The surface we are looking at belongs to Rpo5, a subunit of archaeal RNA polymerase. Our binder, a nanobody, covers a set of strands bearing tyrosines and basic side chains, a neighbouring helical region, and part of the highly charged stretch near the N-terminus. Every structure and effect I describe is a prediction, and none rests on a binding measurement.

Here is the target: MPKKSKKKKVEKGKKEKLRSHSEIDITQHYLVPKHEILSEEEKKELLEKYKVKLEDLPKILITDPAISKLNPKPGDIVRIVRMDPVAGESVYYRVVIEE

And here is the starting nanobody: EVQLVESGGGLVQPGGSLRLSCAASGGTIRTAEIGWFRQAPGKEREFVAAIIAALRLPAYADSVKGRFTISADNSKNTAYLQMNSLKPEDTAVYYCAKEDYNEWTDWGQGTLVTVSS

Modelled complex:
């Protein structure tokens, strides 16, 4: 059954799942976003700068294909940098969890 | 699961402004990333802006930088998209979405923005 699930909230198109930052609007001009694990110093600086705890950050699973090659550990912070000259530069953060 | 409801769309002349709201229920936005996307007729849905609500850290597509501002009011569990200097090419249905585990999984139903003279 095609979950055209009501996007009655939506035209249901279903539970449309788009990969955050790596699969949105893929064109020939898009570069794959860079995922990198912050050092412990960078992690402390980030949390202090924004005055937040790890649990306040959006999450990414330790098994996510975008970070699996980086050998992440639970509690690591992943910085995601999208360097697309057309779409511009943007920086995002997620905390690694094991769910 | 979070339910998202957009509002604030309408008809506006080029150069005008609109403010879109994305009210969330059934979960908090504070620990989340909230995004705005738009889809014009005959085109694929495209990214517009996103914000990590706890950090108030925004990101924008180049086509809207300097004209649109995303914000979050965690006490009202609502994200906003202030759209200034609107152009005909901004005409689209605008959707808000909540990110879970590096995927945009919860979507609103959309609000239509029409920019025409």
């Amino acid at each position: 059954m095609p979950k055209k699930s009501k996007k009655k909230k939506v035209e249901k198109g279903k539970k449309e799942k788009l990969r955050s930052h790596s699969e949105i609007d893929i064109t020939q001009h898009y570069l794959v976003p860079k995922h990198e694990i912050l050092s412990e110093e960078e992690k402390k600086e980030l949390l202090e700068k924004y005055k937040v705890k790890l649990e306040d950050l959006p999450k990414i699973l330790i098994t996510d294909p975008a970070i699996s090659k980086l050998n992440p550990k639970p509690g690591d912070i992943v910085r995601i940098v999208r360097m697309d000259p057309v779409a511009g530069e943007s920086v995002y953060y997620r905390v690694v969890i094991e769910e | 699961e979070v339910q998202l409801v957009e509002s604030g769309g309408g008809l506006v002349q080029p150069g005008g402004s609109l403010r879109l709201s994305c009210a969330a229920s059934g979960g908090t936005i504070r620990t989340a990333e909230i995004g705005w996307f738009r889809q014009a007729p005959g085109k694929e849905r495209e990214f517009v802006a996103a914000i990590i609500a706890a950090l108030r850290l925004p990101a924008y597509a180049d086509s809207v930088k300097g004209r649109f501002t995303i914000s979050a009011d965690n006490s009202k569990n609502t994200a906003y998209l202030q759209m200034n200097s609107l152009k005909p090419e901004d005409t689209a249905v605008y959707y808000c979405a909540k990110e879970d585990y590096n995927e945009w999984t919860d979507w609103g139903q959309g609000t239509l923005v029409t920019v025409s003279s």

Residues are numbered sequentially along each chain, without an antibody numbering scheme. In the starting model, CDR1 meets the target's D56 and R94, CDR2 lies against the target's Y50, Y92 and Y93, and CDR3 runs from the strands to the N-terminal stretch. Every mutation is in the binder, and each mutant is built from, and compared with, the best design so far, which I call the working design.

We begin with A54P and L55V in CDR2, and predicted binding is greatly reduced. The binder's A54 rests against the target's D56, while L55 sits in a hydrophobic patch formed by the target's Y50, V52 and L57. The mutant cannot be placed reliably. Proline restricts the backbone and valine shortens the reach, so either could be responsible.

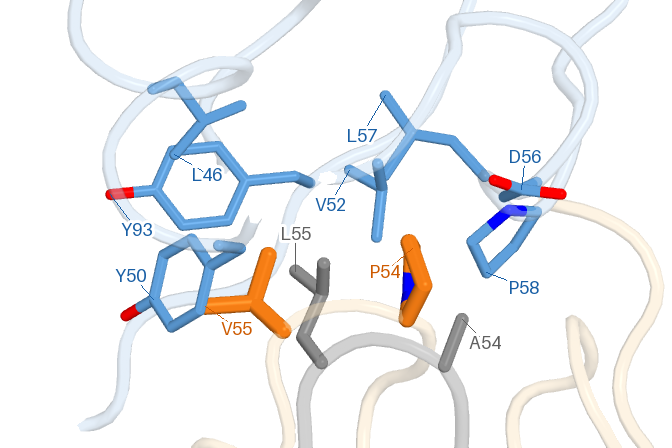
A54P and L55V on the earlier pose near the target's Y50, V52, D56 and L57, with old side chains gray, new ones orange and target residues blue. The close-ups each come from a single predicted structure, whose polar contacts are dashed; only those that persist from model to model count as bonds in the text.

Next, A59Y with Y101E also reduces predicted binding sharply. A59, in CDR2, touches the target's Y92, and Y101, in CDR3, lies across the target's K59, L61 and I97. No dependable pose emerges. Tyrosine may crowd the first site, and glutamate, despite the nearby lysine, is probably a poor substitute for a ring at the second.

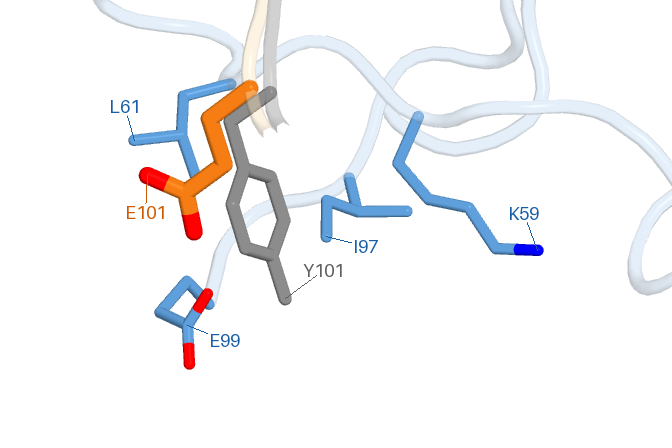
Y101E laid onto the earlier pose, beside the target's K59, L61 and I97.

With L57A and A59L, predicted binding is again much reduced. These CDR2 positions contact the target's Y93 and Y92, respectively, and the mutant's placement is uncertain. Moving bulk from one to the other could leave a gap at Y93, crowd Y92, or both.

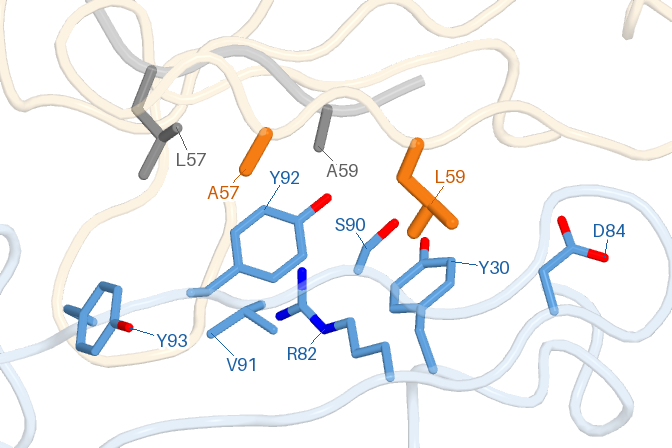
L57A and A59L near the target's Y92 and Y93.

L55A, on its own, brings a large reduction in predicted binding. Alanine has little with which to reach the target's Y50, V52 and L57, and the model finds no convincing complex. I infer that burying nonpolar surface here helps anchor CDR2.

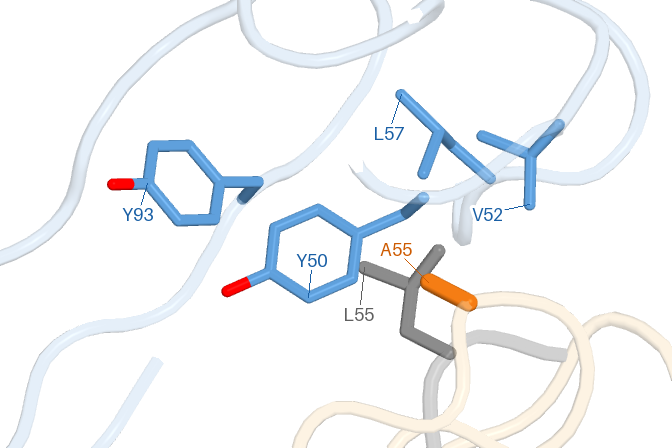
L55A facing the target's Y50, V52, L57 and Y93.

Now to CDR3, where N102Q reduces predicted binding. The asparagine contacts the target's I60, hydrogen-bonds to its R94, and pairs backbone to backbone with its S20. Glutamine offers the same amide one carbon farther out, which may be too far, although the pose is too uncertain to tell.

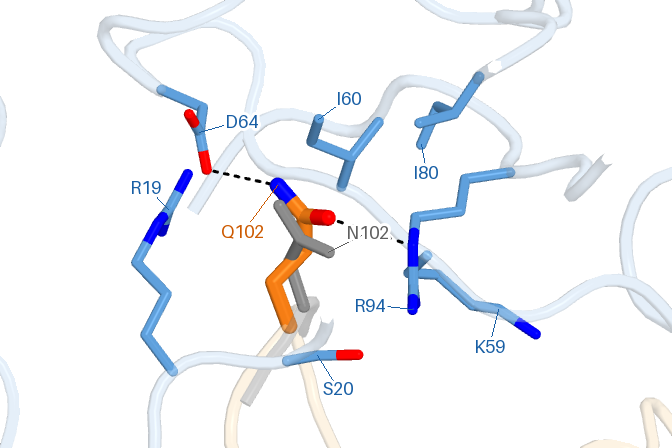
N102Q among the target's S20, I60 and R94.

For T31H together with E103L, predicted binding is reduced. T31, in CDR1, lies against the target's D56, and E103, in CDR3, against its R19. The mutant puts a larger ring at one site and removes a charge at the other, but with no trustworthy pose we cannot assign blame.

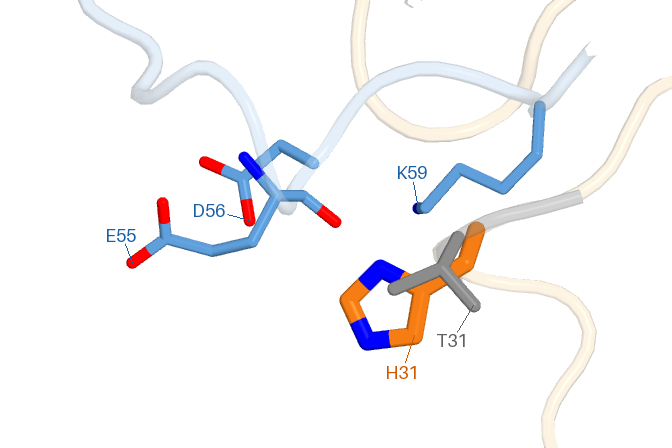
T31H beside the target's E55, D56 and K59.

E33D, in CDR1, reduces predicted binding as well. The glutamate makes a salt bridge with the target's R94, hydrogen-bonds to its H21 and leans on its Y92. Aspartate keeps the charge, yet the complex is no longer well defined, which suggests that reach matters here.

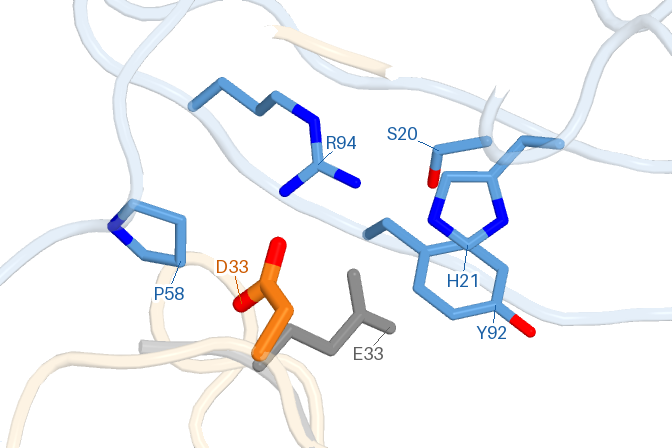
E33D laid onto the earlier pose, near the target's H21, Y92 and R94.

When we make N102Y, predicted binding is reduced. A large aromatic ring replaces the small amide next to the target's I60 and R94, and no reliable arrangement is found. As with glutamine, the site may simply lack room.

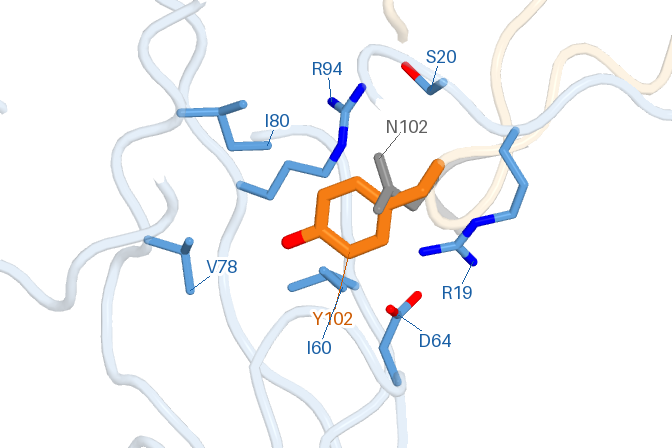
N102Y laid onto the earlier pose, near the target's S20, I60 and R94.

Farther along CDR3, W104Y improves predicted binding. The tryptophan lies against the target's L18, S20 and I24, with a backbone hydrogen bond to L18. The tyrosine only grazes the target's K17, and the binder's E103 loses its close contact with R19. The lost contacts do not explain the gain, though they suggest that gripping the N-terminal stretch is dispensable. We carry W104Y into the working design.

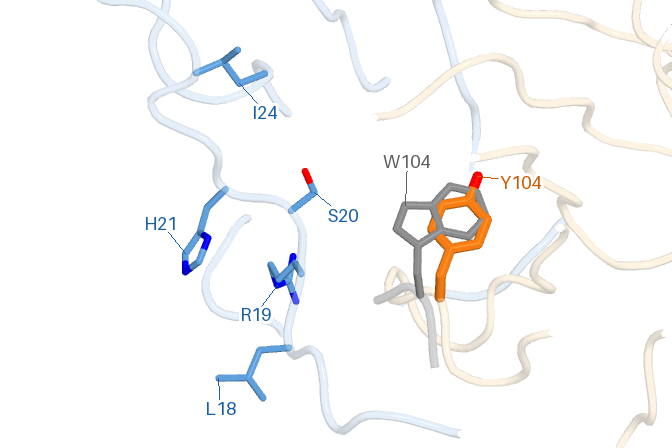
W104Y by the target's L18, S20 and I24.

Back in CDR1, R30M leaves predicted binding greatly reduced. Arginine forms a salt bridge with the target's D56, whereas methionine is long but uncharged, and the mutant has no credible pose. That charge pair probably helps hold this edge of the interface.

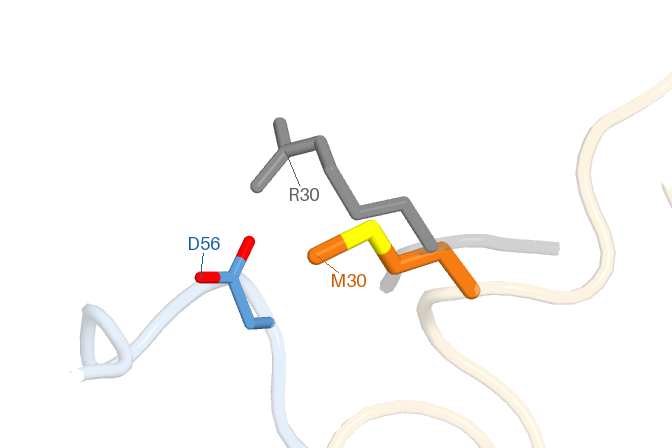
R30M opposite the target's D56.

Combining E33D and Y101D reduces predicted binding by a wide margin. In the working design, E33 contacts the target's Y92 and R94, while Y101 covers the target's K59, L61 and I97 and makes a backbone hydrogen bond to K59. The mutant cannot be positioned with confidence. E33D was already unfavorable alone, and losing the ring may add to the cost.

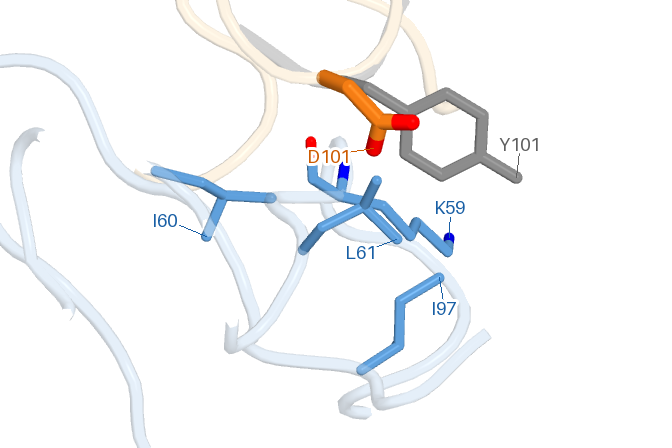
Y101D laid onto the earlier pose, beside the target's K59, L61 and I97.

With E33Q and E103R, predicted binding is improved, and the pose shifts. Q33 keeps the contact with the target's Y92 and replaces the salt bridge to R94 with a hydrogen bond. E103 only brushed the target's K17, L18 and R19, and R103 has no lasting partner. Glutamine preserves glutamate's length, so reach may count for more than charge at 33, but we cannot credit either mutation alone. Both join the working design.

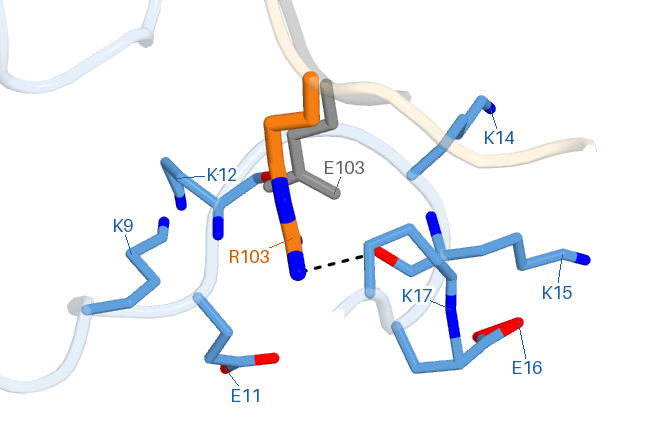
E103R near the target's N-terminal stretch, including K14, K15, E16 and K17.

Trying N102Q in this new background, we find predicted binding strongly reduced. The asparagine now hydrogen-bonds to the target's H35 and R94 and touches its I60, and glutamine does all the same things. The contacts therefore offer no explanation, although a longer side chain might maintain them only with some strain.

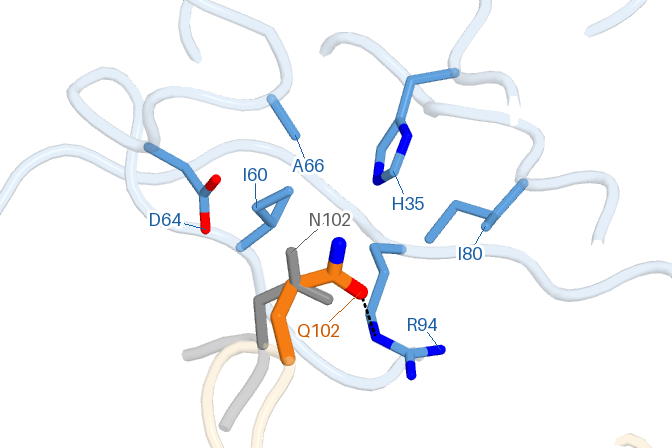
N102Q among the target's H35, I60 and R94.

A50R paired with Y101S produces a large reduction in predicted binding. A50, in CDR2, is only just in contact with the target's Y92, and arginine adds considerable bulk there. Serine, meanwhile, removes the ring from the target's K59, L61 and I97. The pose is unresolved, and either mutation could account for that.

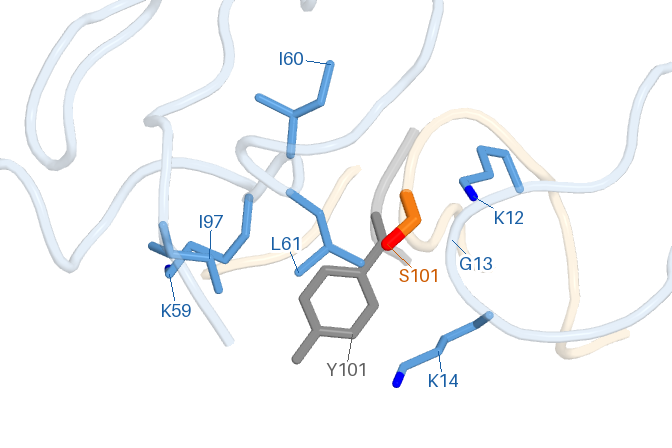
Y101S laid onto the earlier pose, beside the target's K59, L61 and I97.

Under E99D, in CDR3, predicted binding is heavily reduced. E99 supplies the binder's remaining salt bridge to the target's R94, and with aspartate the model settles on no clear pose. The shorter acid presumably meets the arginine less comfortably.

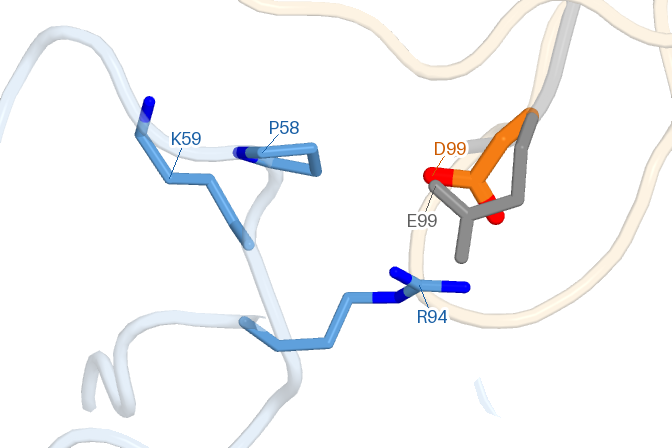
E99D laid onto the earlier pose, near the target's P58, K59 and R94.

N102I with T105I, both in CDR3, reduces predicted binding severely. Isoleucine cannot make asparagine's side-chain hydrogen bonds to the target's H35 and R94, while T105 has no persistent contact to lose. That makes position 102 the likelier cause, though the mutations are not separated and the placement is unreliable.

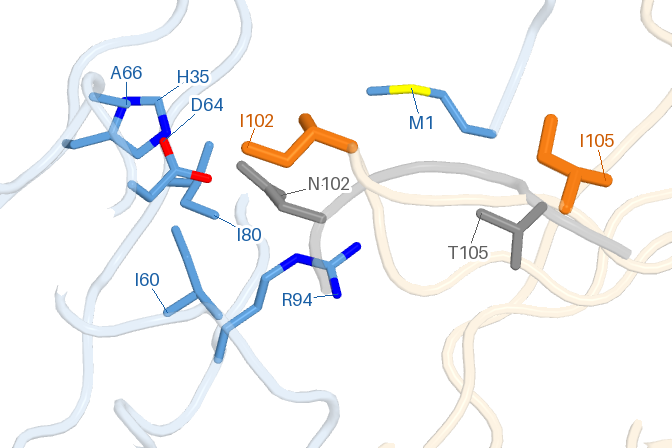
N102I and T105I, with the target's H35, I60 and R94.

For L55M with R103K, predicted binding is improved, and the pose shifts. Methionine retains leucine's contacts with the target's Y50, V52 and L57 and extends to its L46 and Y93. The binder's own L57 also gains contact with Y50. K103, like the arginine, has no steady partner. Fuller occupation of the hydrophobic patch is a plausible explanation, but no mutant isolates it. We take both mutations forward.

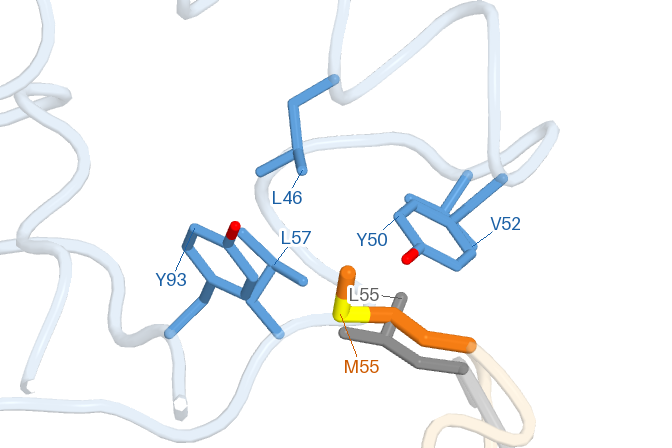
L55M among the target's L46, Y50, V52, L57 and Y93.

On this working design, E99D reduces predicted binding. Here aspartate does keep the salt bridge to the target's R94, and the binder's N102 even gains close contact with that arginine. The contacts do not account for the loss, but glutamate is preferred in both backgrounds, perhaps for the geometry its length allows.

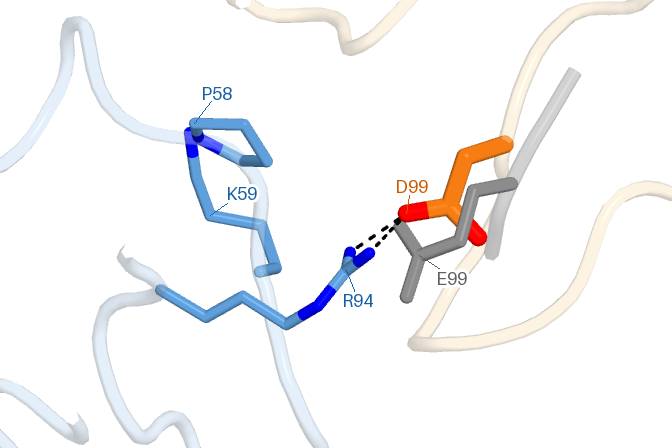
E99D near the target's P58, K59 and R94.

The best design overall, then, carries E33Q, L55M, E103K and W104Y. Its predicted binding is greatly improved over the start, and its interface is modelled with confidence.

Here is its sequence: EVQLVESGGGLVQPGGSLRLSCAASGGTIRTAQIGWFRQAPGKEREFVAAIIAAMRLPAYADSVKGRFTISADNSKNTAYLQMNSLKPEDTAVYYCAKEDYNKYTDWGQGTLVTVSS

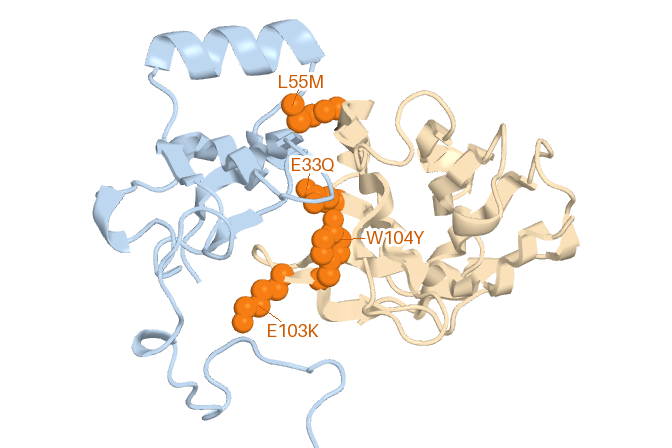
The whole final complex, with the target pale blue, the binder pale orange and the side chains that differ from the start as orange spheres.

So what does this target want from a binder? The predictions favor a long hydrophobic side chain at binder position 55, methionine in the best design, filling the patch around the target's L46, Y50, V52, L57 and Y93. They favor arginine at 30 opposite the target's D56. Around the target's R94, they favor polar groups of the proper length: glutamate at 99, asparagine at 102, and glutamine or glutamate at 33.

They also support keeping tyrosine at 101 against the target's K59, L61 and I97, leucine at 57, and small residues at 50 and 59 near the target's Y92, although these positions were only changed in pairs. Tyrosine is preferred to tryptophan at 104, and steady contact with the N-terminal stretch appears unnecessary. What the predictions advise against is shrinking 55, removing the charge at 30, shortening 33 or 99 to aspartate, and enlarging 102, even when the substitution looks conservative.